Nanobody design against an Acidobacteriota inorganic diphosphatase

Target sequence: MEKKALADPSRIQPYDESGTLQVVIETPKGSRNKYAFDHARAVIVLKKVLPSGMVFPFDFGFVPSTLAEDGDPIDVLVLMDEPAFPSCVLEARIIGVIEGEDVLEGGGTQRNDRLVAVAMMSDAYEDVGSVADLPAQLLRSIEQFFSNYPKVLSGKAYNLLGTKGILEANTLIKSAQRLYSDRPSAH

Starting nanobody: QVQLQESGGGLVQAGGSLRLSCAASGNIRVVFFEGWYRQAPGKERELVAGIVLGVLLIYADSVKGRFTISRDNAKNTVYLQMNSLKPEDTAVYYCAVDILEKGEELSFTDYWGQGTQVTVSS

Structure prediction before any mutation:
Amino acid sequence: MEKKALADPSRIQPYDESGTLQVVIETPKGSRNKYAFDHARAVIVLKKVLPSGMVFPFDFGFVPSTLAEDGDPIDVLVLMDEPAFPSCVLEARIIGVIEGEDVLEGGGTQRNDRLVAVAMMSDAYEDVGSVADLPAQLLRSIEQFFSNYPKVLSGKAYNLLGTKGILEANTLIKSAQRLYSDRPSAH
Amino acid sequence: QVQLQESGGGLVQAGGSLRLSCAASGNIRVVFFEGWYRQAPGKERELVAGIVLGVLLIYADSVKGRFTISRDNAKNTVYLQMNSLKPEDTAVYYCAVDILEKGEELSFTDYWGQGTQVTVSS
């Protein structure tokens, strides 16, 4: 018997038949609390609390049924003016990708790209088709957040490689879908 | 299989106009993006203009106010009207479309035209 709690994200596909992207929200806009989905327990957990004055600039979550090279689903920042709640599933459309890499303990790097999307049900960014349509100051503030918050969370540096458009974002999702499909089966 | 037919390039004097077209054929259900990229010699390919999800028009800053993208739904054809052309617009223009396809799972696949030369003389 399944729990009557949160949806199991492994049962949600990245796209529906209309081409709308599905996103599971973990951490809402404005939160100092970093929430994350614990796939083993199928619940949202509090992972860290950011320092006073530092908040997530927009809702942050993942595309279900994807796998990045670091073993986690692909991360997504979702633009809208009001926060969703943790575990909310929403429909979005991609506008680009922030490319970067984590600097690992002991040297080396690991890619950690973050998709940027607009919530389909919200009017707030309805005229934004690409990251190039965003005000330059807004895009810079998002980039600066992701450059700084890994140091705050875990003491690790993050190298921003650049921000790319919609075709690069869709290619990343396609690669992450293949990695997920090719994953070793659980028991 | 999706096929793209491009037309409309050529040589034009600065200040002139050209219209590019891109006709798509094949099994097309959902189009995420359709439009043009361009590549000048020694430069990287860049977005020029596009239509996102059939409704949202996007333009590179360098072409805003001069170029207009539009679509004829009956012909499955996208047009790029290029006015007030400058020598800096000289490039190979590539039609690009990004289409939802159902293989083992739903995903977007990008398709590219062979490219159309646009040359703007001073």

The site on the diphosphatase comprised a loop around Tyr15 to Gly19, strand residues Arg93 and Ile94, a loop from Glu126 to Ser130, and a helical face bearing Ile166, Leu167, Asn170, Lys174 and Gln177. Numbering runs sequentially along each chain, without an antibody scheme. All structures and outcomes were computed, not measured. Each step mutated the nanobody and was compared with the working design, the best so far.

Step 1 combined V30Y and T109H, and predicted affinity was much lower. In CDR1, Val30 had rested on target Ser18, while CDR3's Thr109 had hydrogen-bonded to target Lys174. The variant had no reliable pose, perhaps because rings fitted poorly in place of these compact side chains.

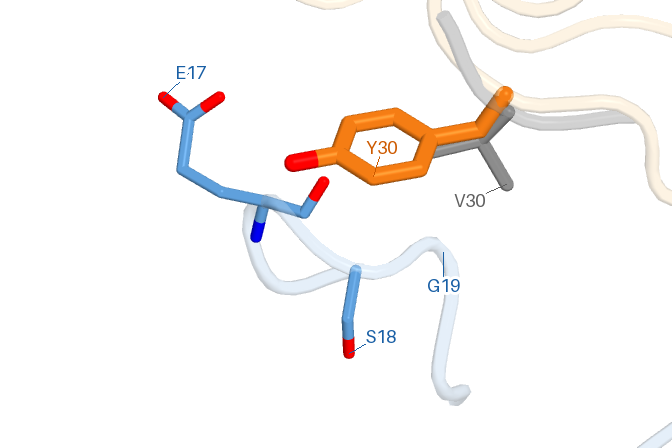
V30Y laid onto the earlier pose near Glu17, Ser18 and Gly19, with the old side chain gray, the new one orange and target residues blue. Here and below, any dashes link polar atoms that lie close in one sampled model; the description keeps to bonds found in a majority of the models.

With V30N and K102R in step 2, the nanobody was far less likely to bind, by the model. CDR3's Lys102 had formed a salt bridge with target Glu17. Arginine kept the charge but changed its reach, while asparagine made position 30 polar. No dependable placement emerged to show which mattered.

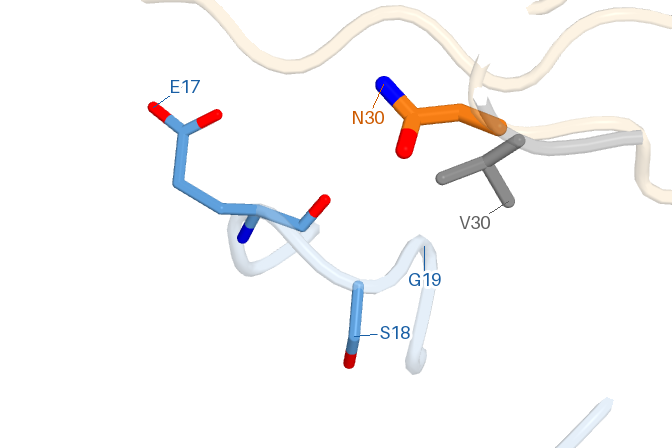
V30N overlaid on the earlier pose beside target Glu17, Ser18 and Gly19.

Step 3 paired V30N with E105L and was expected to reduce affinity sharply. CDR3's Glu105 had lain against target Gln177 and hydrogen-bonded to Ser181, a bond leucine's side chain cannot make. The nanobody docked differently, with Leu105 against target Gln137 and Leu138 and Asn30 lacking a consistent partner.

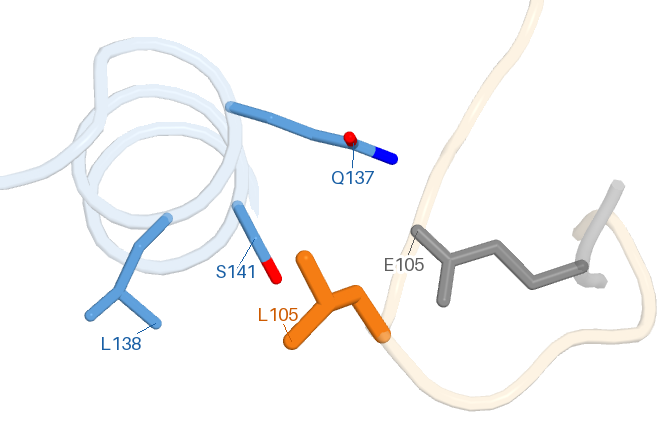
E105L near target Gln137, Leu138 and Ser141, with the old binder laid onto the new pose.

In step 4, L100A and T109I weakened the modelled interaction greatly, leaving its geometry uncertain. Alanine shortened the CDR3 side chain that had covered target Gly19, and isoleucine removed the hydroxyl suited to bonding with Lys174. Either loss could have been responsible.

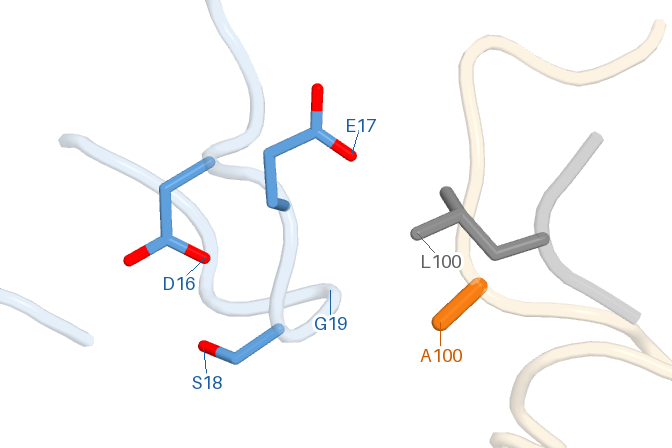
L100A overlaid on the earlier pose beside target Asp16 to Gly19.

V30S and F33Y, in step 5, gave far lower predicted affinity. CDR1's Phe33 had sat against target Ile166 and Leu167, where an added hydroxyl might be costly to bury, and serine offered Ser18 less surface than valine. Without a trustworthy pose, both explanations stayed tentative.

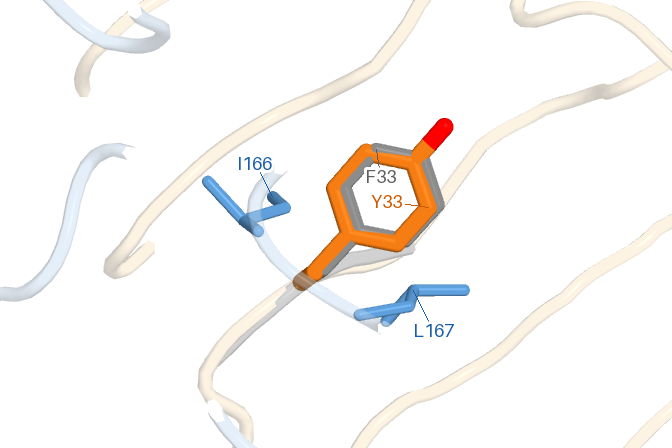
F33Y overlaid on the earlier pose beside target Ile166 and Leu167.

Step 6 introduced L106Y and F108R in CDR3, making binding much less likely, by the model. Leu106 had lain along target Tyr15, Asp16 and Glu17, with a backbone hydrogen bond to Gln177. Phe108 had touched target Tyr15, Gly19 and Asn170. Extra bulk and charge may have disrupted this packing, and no clear pose remained.

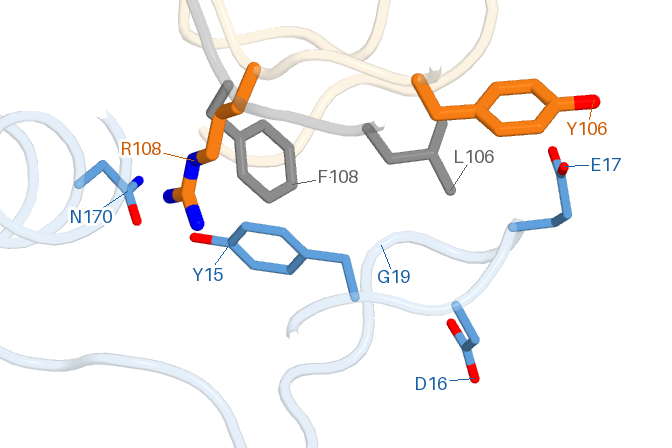
L106Y and F108R overlaid on the earlier pose by target Tyr15, Glu17 and Asn170.

For K102Y with F108I in step 7, the modelled interaction was much weaker and could not be placed reliably. The pair removed the positive charge facing target Glu17 and the flat ring against Tyr15, both plausible anchors.

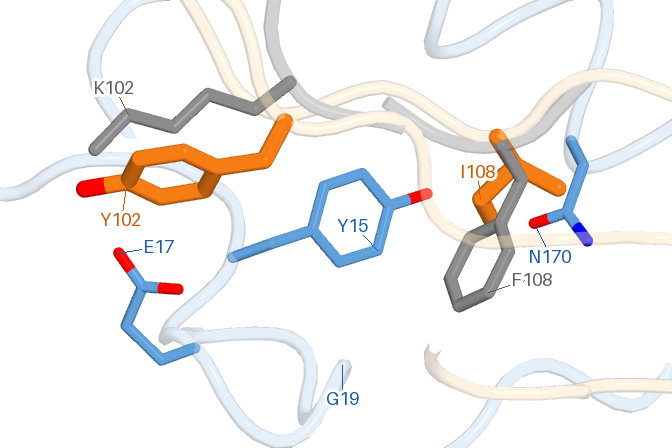
K102Y and F108I overlaid on the earlier pose by target Tyr15, Glu17 and Asn170.

Step 8, L56F with L106T, was expected to reduce affinity greatly. CDR2's Leu56 had leaned on target Asp127. Phenylalanine was bulkier there, while the shorter threonine probably covered less of Tyr15 to Glu17 than Leu106 had. The resulting arrangement was too uncertain to tell.

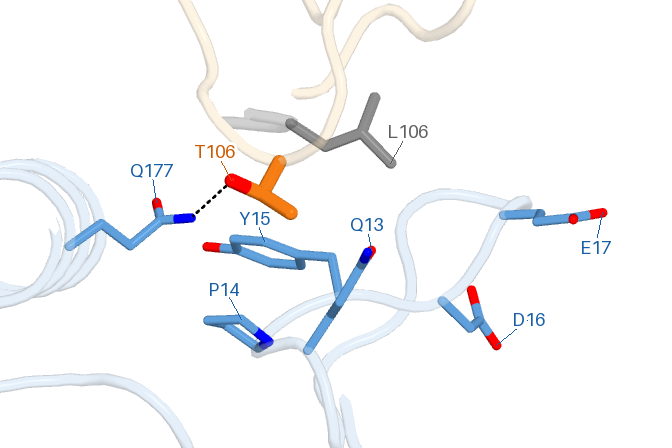
L106T with target Gln13 to Glu17 and Gln177.

Predicted affinity fell steeply with L56M and D98A in step 9, and no pose was convincing. CDR3's Asp98 had touched target Leu167 and hydrogen-bonded to Asn170. Alanine could not keep that bond, although the more flexible methionine beside Asp127 may also have contributed.

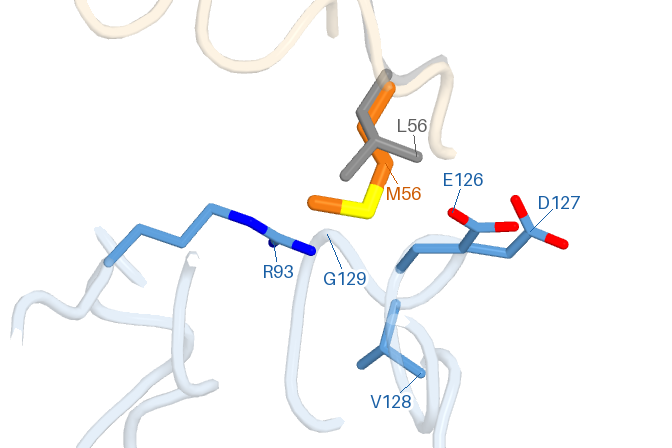
L56M overlaid on the earlier pose by target Arg93 and Glu126 to Gly129.

Step 10 tried L106F and F108Y, and the modelled interaction became far weaker. Even these fairly conservative changes left the complex poorly defined, suggesting little spare room where Leu106 and Phe108 had met target Tyr15.

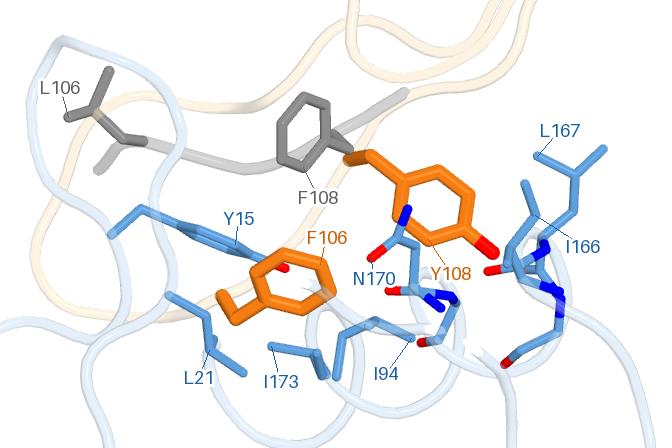
L106F and F108Y overlaid on the earlier pose near target Tyr15, Asn170 and Ile173.

Step 11 brought F32Q and I58L, and predicted affinity was higher. CDR1's Phe32 had packed against target Ile94 and Ile166. Glutamine gave up Ile94 but kept Ile166 and hydrogen-bonded to Asn170, suiting a spot where nonpolar and polar surfaces meet. In CDR2, Leu58 reached target Ser130 as well as Gly129, which Ile58 had already touched.

Nearby, the nanobody's Val52 gained contact with Ile166 and its Leu56 with Gly129, while Leu53 eased away from Arg93. The new bond and the resettled CDR2 could each have helped. Both mutations entered the working design.

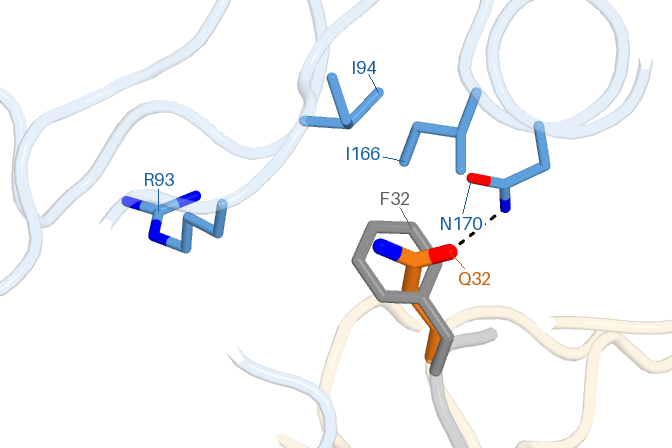
F32Q with target Arg93, Ile94, Ile166 and Asn170.

F33G and L100I, in step 12, left the nanobody much less likely to bind, by the model, with no credible pose. Glycine removed the side chain resting on target Leu167 and may have loosened CDR1. Isoleucine moved a branch closer to the backbone at the position facing Gly19.

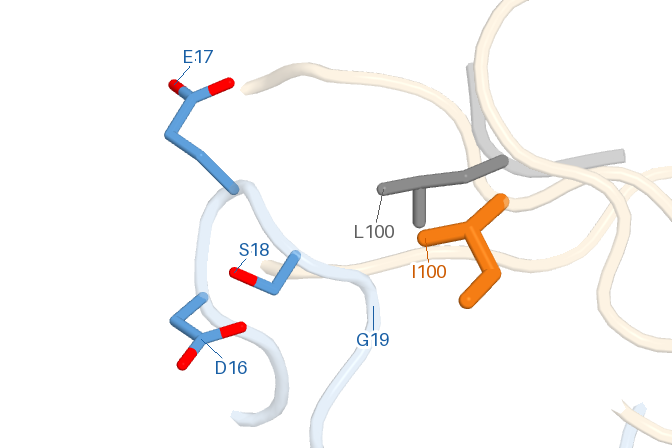
L100I overlaid on the earlier pose beside target Asp16 to Gly19.

In step 13, F33L and L53T strengthened the modelled interaction. Leu33 lay against target Leu167 as phenylalanine had, so that contact did not need a ring. CDR2's Thr53, like the leucine before it, only grazed target Arg93. These unchanged contacts did not explain the gain, though a smaller, polar residue may suit a largely exposed position 53. Both mutations were carried forward.

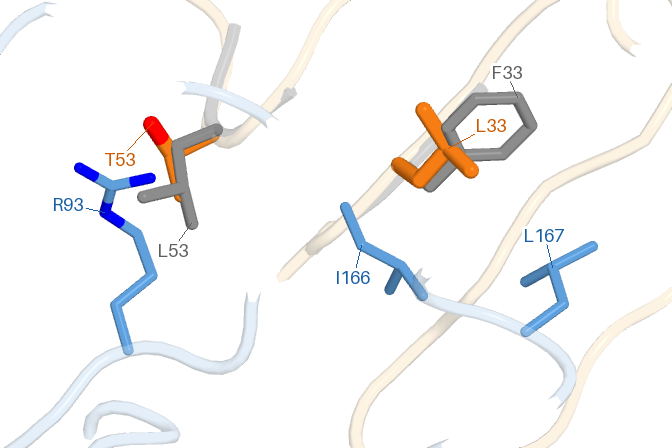
F33L and L53T with target Arg93, Ile166 and Leu167.

Step 14 combined L56H and E105Y and was expected to reduce affinity. His56 kept leucine's contacts with target Asp127 and Gly129, pressed against Arg93, and hydrogen-bonded to Arg93 and the Glu126 backbone. Tyr105 stayed on target Gln177 and bonded to the Arg178 backbone. The nanobody's Glu104 also bonded to Ser181, while Val52 lost Gly129. The added hydrogen bonds may not have repaid the cost of shedding water, and the working design stayed as it was.

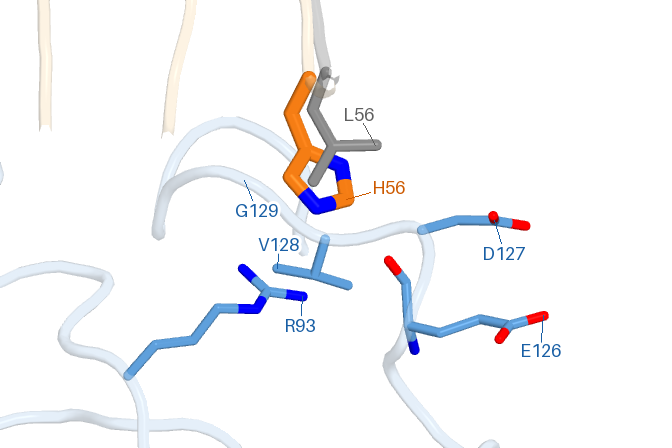
L56H with target Arg93 and Glu126 to Gly129.

With L106P and F108I in step 15, predicted affinity was far lower and the placement unreliable. Proline restricts the backbone and lacks an amide hydrogen, so it may have disturbed the main-chain bond to target Gln177. Isoleucine again removed the ring beside Tyr15.

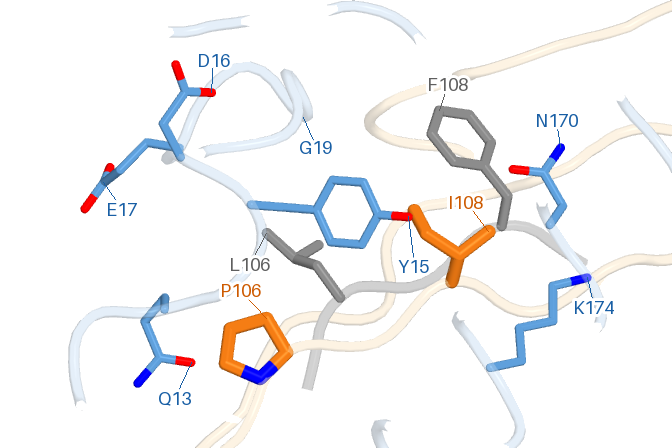
L106P and F108I with target Tyr15, Glu17, Gly19 and Asn170.

Step 16, S107T with F108H, made binding far less likely, by the model. CDR3's Ser107 had only brushed target Tyr15, Lys174 and Gln177, whereas threonine settled against Lys174. His108 touched and hydrogen-bonded to Tyr15 and Asn170 and reached Ile173, but left Gly19. The nanobody's Leu33 gained Ile166 and Asp98 gained packing on Asn170, yet Val30 lost Ser18, and Gln32 lost both Ile166 and its Asn170 bond. New contacts in CDR3 apparently came at CDR1's expense.

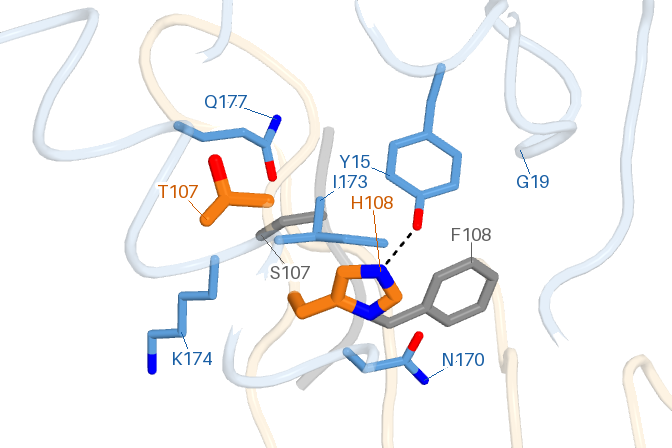
S107T and F108H with target Tyr15, Asn170, Ile173 and Lys174.

The best design overall came from step 13 and carried F32Q, F33L, L53T and I58L. Its interface was confidently modelled, and its predicted affinity was much higher than the starting nanobody's.

Final nanobody: QVQLQESGGGLVQAGGSLRLSCAASGNIRVVQLEGWYRQAPGKERELVAGIVTGVLLLYADSVKGRFTISRDNAKNTVYLQMNSLKPEDTAVYYCAVDILEKGEELSFTDYWGQGTQVTVSS

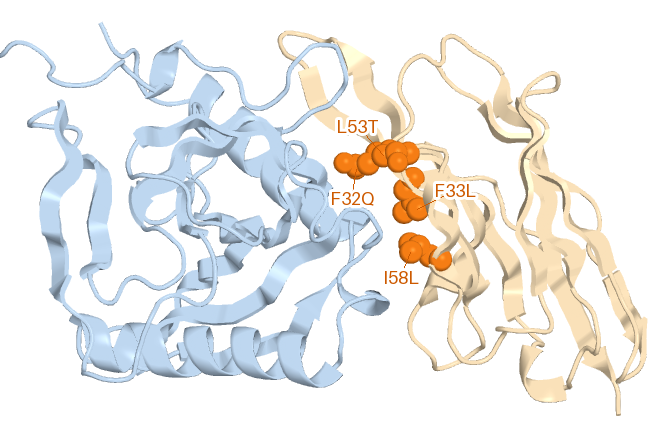
The final complex, with the target pale blue, the nanobody pale orange and side chains that differ from the start as orange spheres.

Against this target, the predictions favored nonpolar packing flanked by a few well-placed polar bonds. In CDR3, Leu100, Leu106 and Phe108 covered the target's Tyr15 to Gly19 loop, with Val30 of CDR1 on Ser18. Positively charged Lys102 met Glu17, Asp98 bonded to Asn170, Thr109's hydroxyl suited Lys174, and Glu105 and the Leu106 backbone engaged Gln177. Target Leu167 was met by aliphatic Leu33 and aromatic framework residues Tyr37 and Trp112, while Gln32 spanned Ile166 and Asn170. CDR2 did best with aliphatic Val52, Leu56 and Leu58 along the Asp127 to Ser130 stretch and a small threonine at 53.

The predictions argued against replacing Leu106 or Phe108, removing CDR3's polar partners, altering Val30 or Leu56, and adding hydrogen bonds at the cost of existing packing. Because mutations always came in pairs, these preferences remained inferences about any single position.